# Mutations in a nanobody designed against a Gemmata DUF2171 protein

The target was a DUF2171 domain-containing protein from Gemmata, or possibly one domain of it.

Target sequence: MKGTNNSDIREHMDVFGSCGNQLGTVDHVEGNEIKLTRSGAKANGQHHWIPLGWVESVDNAVRLNKDCGQAVKEWRSESVTTGGAR

Starting nanobody: QVQLVESGGGSVQAGGSLRLSCAASGNTNLIKIVGWFRQAPGKEREGVAALIVRDDSTYYADSVKGRFTVSLDNAKNTVYLQMNSLKPEDTALYYCAATIVVTRSGVLLPKNYAYWGQGTQVTVSA

This is the structural model for those sequences.
């Protein structure tokens, strides 16, 4: 546990599913979730939230032990009525 | 992924002691905080103690201060909860939990923890 170096989750880090494809980019951490930016190819212009429990490793990116297709099915999505949020 | 396994639960008379262990495995370099929580039947899960891995800072619920001590054995990837002067009201299912983000607010709130063990029962007889 101690002596591990920089495994902090930071704004702008890429987030990859277990398939190796990018699911999104970190906006910031909220509680036990990672908020993803609205700009990702799979985001449909919305923020999404993924559980911290999906995280497998952190280096220069956040790497999940979650299937890419399942991640998109299970992630929490921003409400469509709030389209003004960045 | 992080896996947590609690052990050391059991039955003891009031005034006795128990030591719980939380063994961590998997990608343990992610762990920033380890917390101990408990849940008695019909009650909400509550924070008992927490340890911040980076600097060994510890936090305790008021109800256990002076009686419980949380500690880390980094070589074994194991966090302990030493419970002394046990009371019947300490009876509960005890959980170990971990989060991979650093915070110093809400360290005893269950909602801030991403990984959980299955729990170990502690029963304190009058």
């Amino acid at each position: 546990m101690k002596g591990t170096n920089n495994s902090d989750i930071r704004e702008h880090m890429d987030v990859f599913g277990s398939c190796g494809n990018q699911l999104g980019t970190v906006d910031h951490v909220e509680g036990n979730e990672i908020k993803l930016t609205r700009s990702g190819a799979k985001a449909n212009g919305q923020h999404h939230w993924i559980p911290l429990g999906w995280v497998e490793s952190v280096d220069n990116a956040v790497r999940l032990n979650k299937d890419c297709g399942q991640a998109v099915k299970e992630w929490r999505s921003e409400s469509v009525t709030t389209g003004g949020a960045r | 992924q992080v896996q947590l396994v609690e052990s050391g639960g059991g039955s003891v008379q009031a005034g006795g002691s128990l030591r719980l262990s939380c063994a961590a495995s998997g990608n343990t370099n992610l762990i920033k905080i380890v917390g101990w929580f408990r849940q008695a039947p019909g009650k909400e899960r509550e924070g008992v103690a927490a340890l911040i891995v980076r600097d060994d800072s510890t936090y305790y619920a008021d109800s256990v201060k002076g009686r419980f001590t949380v500690s880390l054995d980094n070589a074994k990837n194991t966090v302990y909860l030493q419970m002394n002067s046990l009371k019947p009201e300490d009876t509960a299912l005890y959980y170990c939990a971990a989060t991979i983000v650093v915070t110093r607010s809400g360290v005893l709130l269950p909602k801030n923890y991403a990984y959980w063990g299955q729990g170990t029962q502690v029963t304190v007889s009058a």

The site comprised the target's N-terminal loop (M1, K2, S7, D8), a hydrophobic patch (V29, L52, V55) and a neighbouring strand (E56 to V58). CDR3 covered the patch, CDR1 reached both strand and loop, and CDR2 and framework residues surrounded the N-terminus.

Every structure and effect on binding described here came from computation rather than experiment. Each mutant was built on and compared with the incumbent, the best design so far. Numbering is sequential along each chain, and residues belong to the nanobody unless marked as the target's.

## I31M+I100H

I31M+I100H was predicted to impair binding severely. I31 had touched target M1, and I100 had rested against target L52 and V55, but the mutant could not be placed reliably. A polar histidine may have suited the hydrophobic patch poorly.

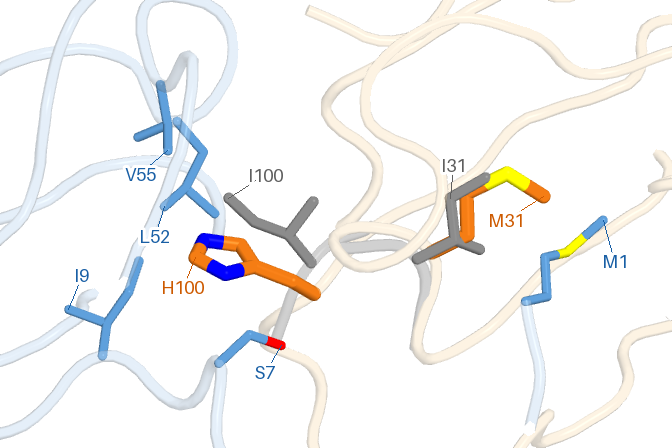
I31M+I100H overlaid on the earlier pose near target M1, L52 and V55, with old side chains gray, new ones orange and target residues blue. Dashes in these pictures mark polar contacts in a single prediction; only those that persist from model to model count as bonds in the text.

## L30M+V102I

L30M+V102I was predicted to improve binding and became the incumbent. L30 had contacted target S57 and V58, whereas M30 also reached target V55 and E56. The longer, flexible methionine plausibly followed the strand more closely. Position 102 made no consistent contact before or after.

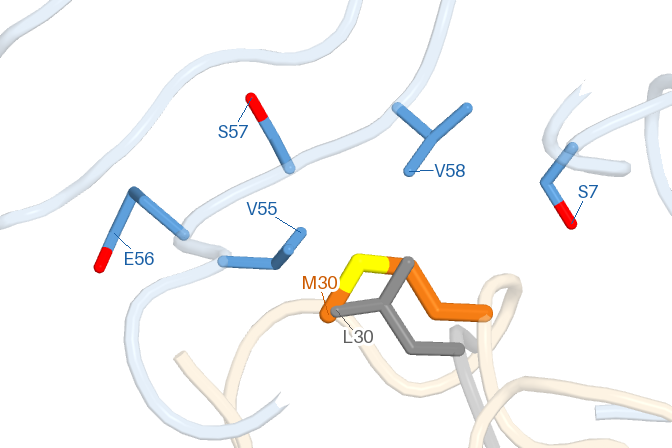
L30M beside target V55, E56, S57 and V58.

## I100W+Y115F

I100W+Y115F was predicted to be strongly deleterious and gave no dependable complex. I100 had sat among target I9, L52 and V55, where tryptophan was probably too bulky. Y115 had hydrogen-bonded to the backbone of target L52 and V55, and phenylalanine lacks its hydroxyl. The two effects could not be separated.

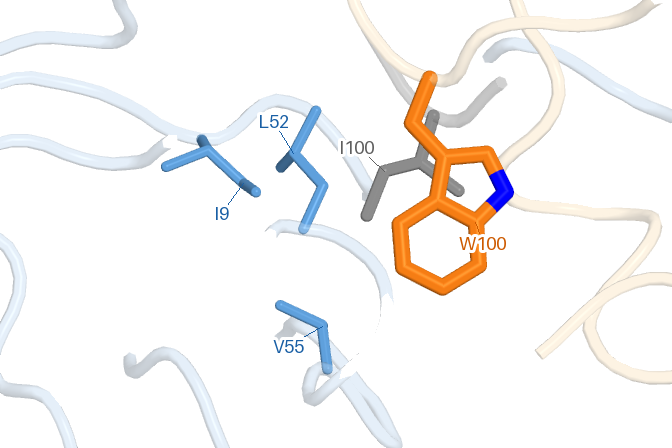
I100W with target I9, L52 and V55.

## N27L+V53L

N27L+V53L was predicted to weaken binding. L27 still touched target E56 but could not replace the asparagine's hydrogen bond to its backbone. In CDR2, L53 kept contact with target M1 but lost K2. Hydrogen bonds from Q1 to target E56 and N29 to target S7 also disappeared, suggesting a wider disturbance.

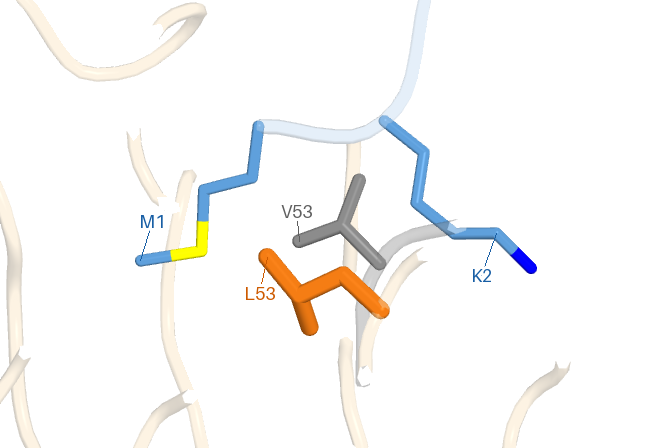
V53L beside target M1 and K2.

## M30T+I100V

A large loss of binding was predicted for M30T+I100V, whose placement was uncertain. Both side chains were shortened, so position 30 may no longer have spanned target V55 to V58, while position 100 may have underfilled the hydrophobic patch.

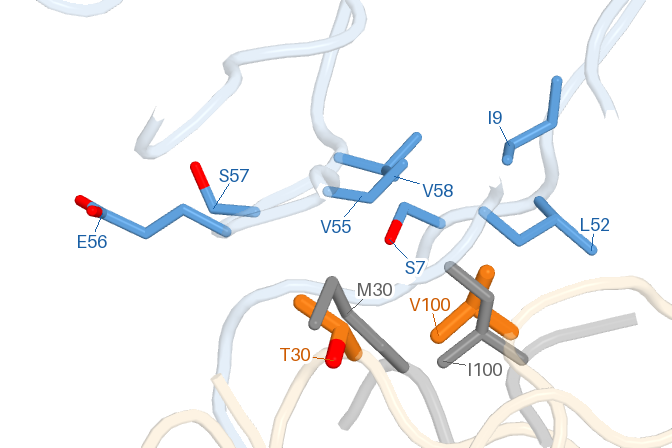
M30T+I100V with target I9, L52 and V55 to V58.

## N27K+D56E

N27K+D56E was predicted to be deleterious. K27 lay against target S57 instead of hydrogen-bonding to the backbone of target E56. Because the new glutamate preserved the salt bridge to target K2, the lost hydrogen bond seemed the likelier cause.

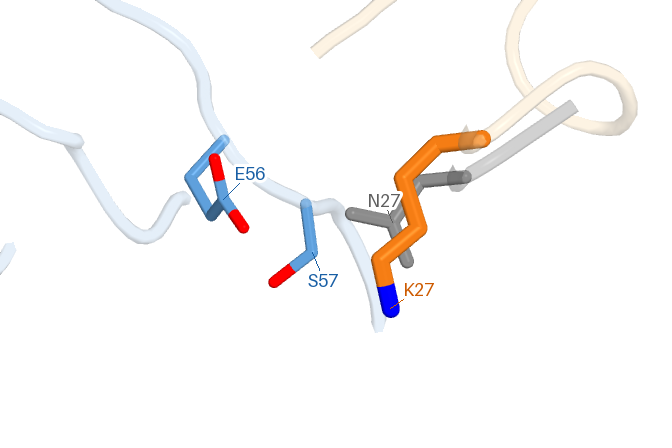
N27K beside target E56 and S57.

## I31Y+R54H

I31Y+R54H was predicted to weaken binding greatly, and no reliable arrangement emerged. R54 had formed a salt bridge with target D8, which a shorter, mostly neutral histidine would struggle to maintain. Tyrosine may also have crowded target M1, the partner of I31.

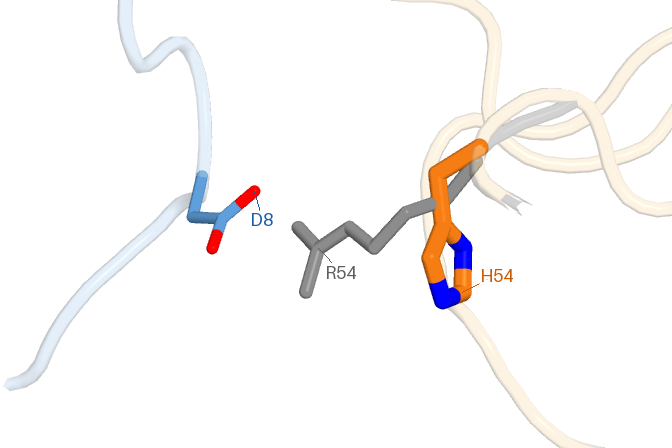
R54H overlaid on the earlier pose near target D8.

## A114P+Y115F

A114P+Y115F was predicted to strengthen binding substantially and was carried forward. P114 retained alanine's contact with target L52 and added target N32, while framework V79 newly met target M1. F115 stayed against target G53 but gave up both hydrogen bonds to the target backbone, which were evidently dispensable in this setting. Proline may have supplied compact nonpolar surface while stiffening CDR3.

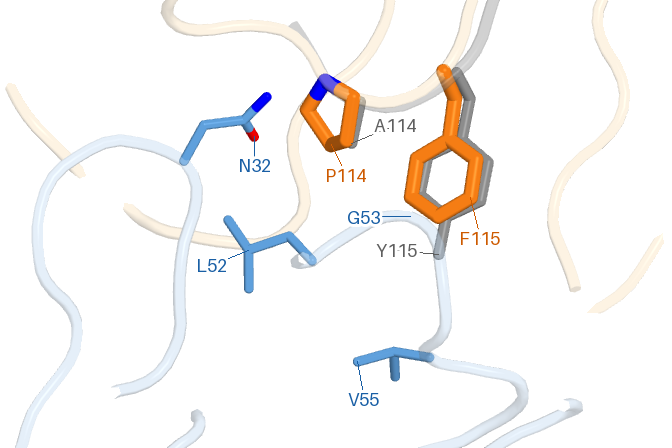
A114P+Y115F with target N32, L52, G53 and V55.

## K111H+P114Y

K111H+P114Y was predicted to be highly deleterious. The contacts did not explain this: position 111 still only grazed target N32, and Y114 met target N32 and L52 as proline had. Loss of proline's backbone constraint was one possibility.

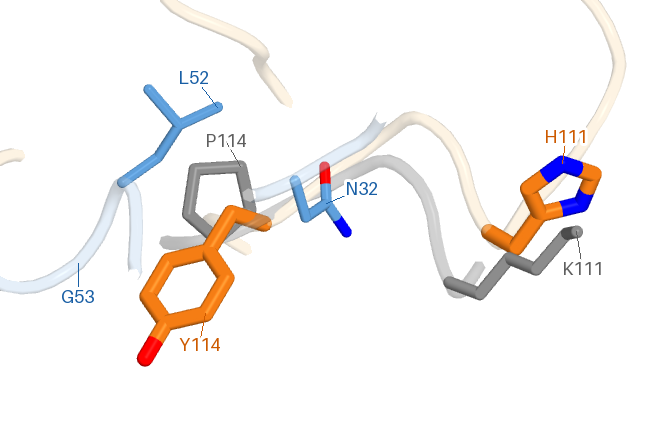
K111H+P114Y near target N32, L52 and G53.

## S57N+P114A

S57N+P114A was predicted to impair binding. The restored alanine kept target L52 but lost target N32, and nanobody position 57 had no stable partner in either form. Contacts also shifted along the N-terminal loop, with gains at target M1, G3 and T4 but losses at target K2, including its salt bridge. The result was consistent with a preference for P114.

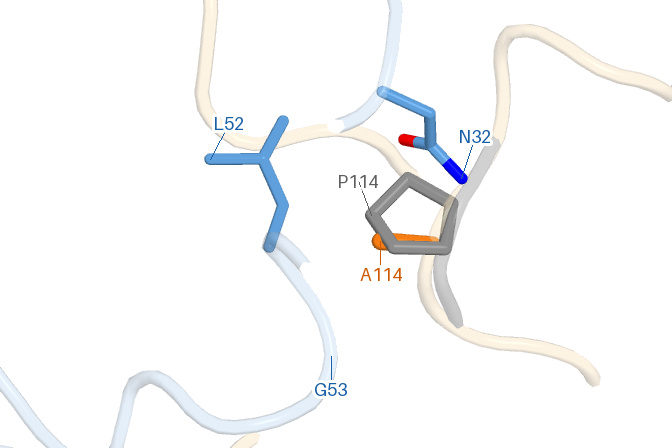
P114A near target N32, L52 and G53.

## I100L+F115W

Much weaker binding was predicted for I100L+F115W. L100 touched the same target residues as isoleucine, but W115 only skimmed the surface where phenylalanine had rested against target G53. M30 also lost target V55. The larger ring may have fitted poorly, although leucine's different branching could have contributed.

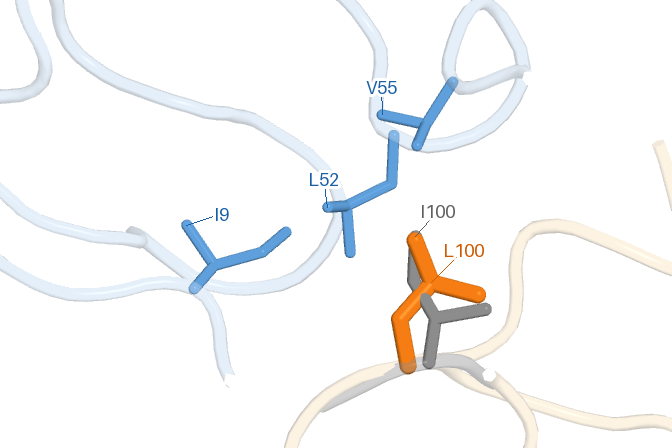
I100L among target I9, L52 and V55.

## T103I+N112Y

T103I+N112Y was predicted to be beneficial and became the incumbent. N112 had scarcely reached target N32, whereas Y112 lay against target G31. Glycine leaves its backbone accessible to a flat aromatic ring, which may explain the gain. Position 103 had no persistent contact in either design, though an indirect effect remained possible.

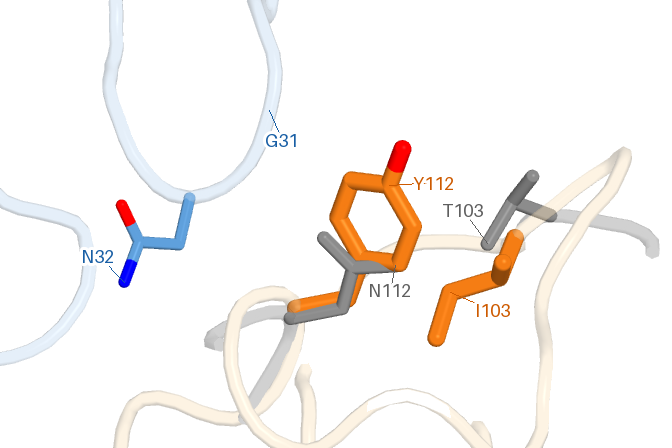
T103I+N112Y with target G31 and N32.

## M30L+I33V

M30L+I33V was predicted to weaken binding. Leucine contacted target S57 and V58, giving up methionine's reach to target V55 and E56. Q1 and N27 each lost an interaction with target E56, although I103 gained one with target G31. As position 33 had no regular partner either way, the result again suggested that methionine suited the strand better.

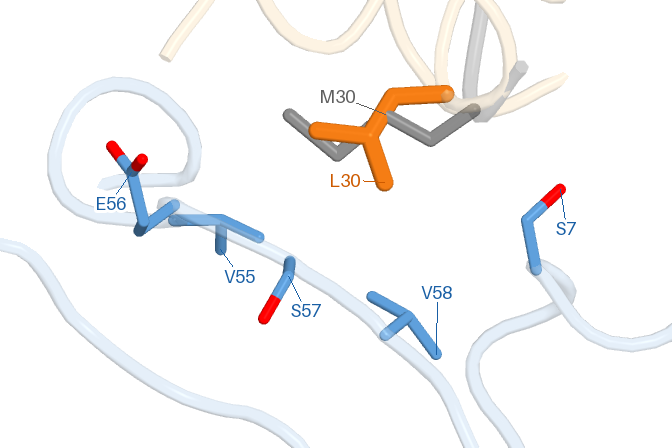
M30L beside target V55, E56, S57 and V58.

## N27D+V101A

N27D+V101A was predicted to impair binding sharply, leaving no trustworthy model of the complex. N27 had hydrogen-bonded to both backbone and side chain of target E56. Aspartate lacks the amide donor and could repel that glutamate, while alanine would remove much of the surface that V101 had presented to target V29 and L52.

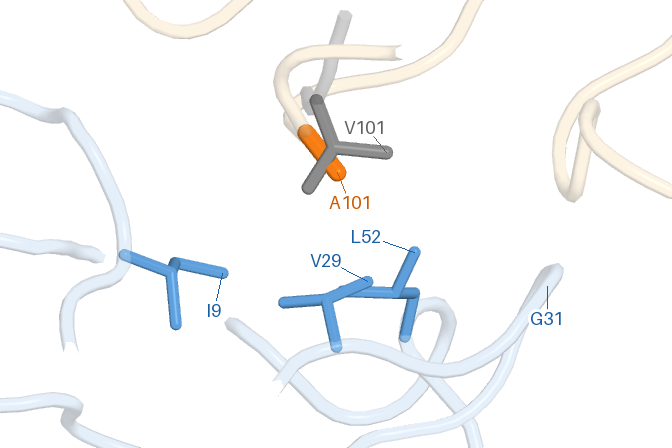
V101A near target I9, V29, G31 and L52.

## V101G+P114S

V101G+P114S was predicted to be strongly deleterious. G101 made only marginal contact with target V29 and L52. S114 kept target L52 and hydrogen-bonded to target N32, but Q1 and N27 each lost a hydrogen bond to target E56. Poorer hydrophobic coverage and a looser CDR3 probably outweighed the new bond.

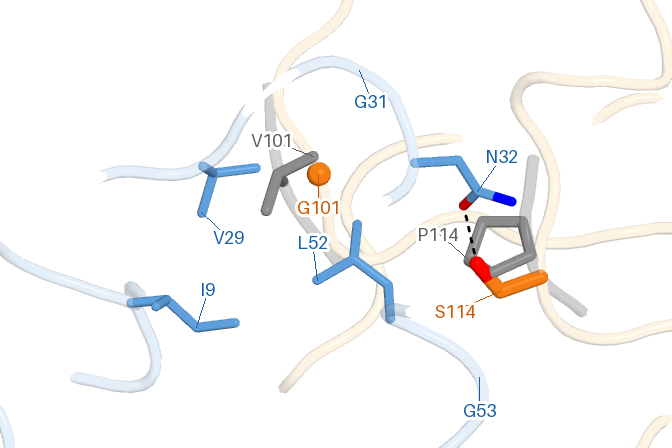
V101G+P114S with target V29, N32 and L52.

## I31S+D56N

I31S+D56N was predicted to weaken binding markedly, and the mutant's position remained unresolved. Serine removed the hydrophobic side chain facing target M1, and asparagine removed the charge paired with target K2. Either could have loosened the hold on the N-terminus.

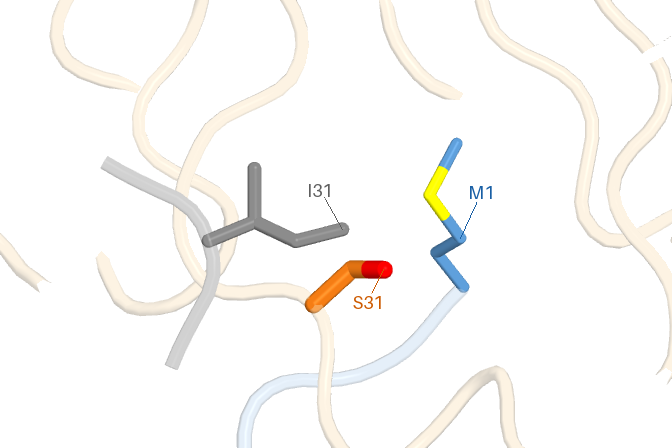
I31S beside target M1.

## I100L+P114I

I100L+P114I was predicted to impair binding severely. L100 lost target I9, while I114 kept target L52 and reached target N32. Elsewhere in CDR3, V101, Y112 and F115 parted from target L52, G31 and G53, respectively. Side-chain shape, beyond hydrophobicity alone, appeared to govern how the loop sat.

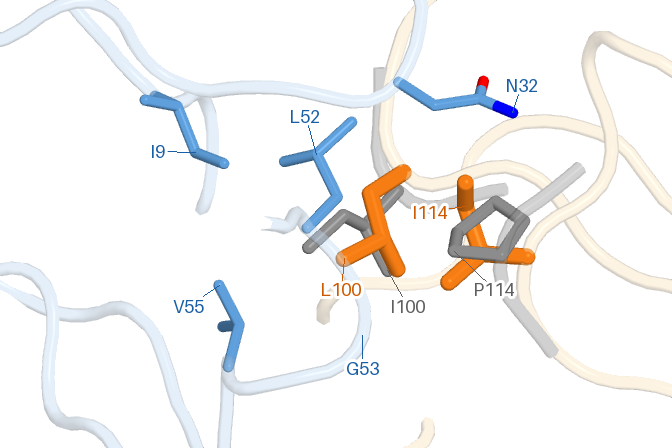
I100L+P114I with target I9, N32, L52, G53 and V55.

## L30M+V102I+T103I+N112Y+A114P+Y115F

The best design carried these six mutations and was predicted to bind far more strongly than the starting nanobody, with a confidently modelled interface.

Final nanobody: QVQLVESGGGSVQAGGSLRLSCAASGNTNMIKIVGWFRQAPGKEREGVAALIVRDDSTYYADSVKGRFTVSLDNAKNTVYLQMNSLKPEDTALYYCAATIVIIRSGVLLPKYYPFWGQGTQVTVSA

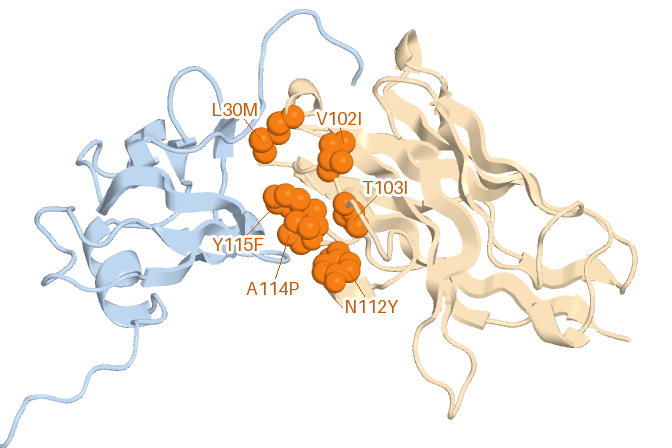
The final complex, with the target pale blue, the nanobody pale orange and the mutated side chains as orange spheres.

## What the predictions favoured

Mutations always came in pairs, so preferences at single positions are inferences. Over the target's hydrophobic patch, the predictions favoured β-branched I100 and V101 with compact, rigid P114, flanked by aromatic Y112 and F115 against target G31 and G53. Along the target strand, they favoured a long, flexible M30 and a neutral, hydrogen-bonding amide at N27.

At the N-terminal loop, the preferred designs kept aliphatic I31 and V53 against target M1, an acid at position 56 opposite target K2, and basic K32 opposite target D8. They also retained R54 and the hydrogen bonds from framework N74 and N77 to the target backbone.

The predictions argued against reshaping I100, shrinking V101, replacing P114 or N27, enlarging F115, and removing the charges that complemented the target's N-terminal loop.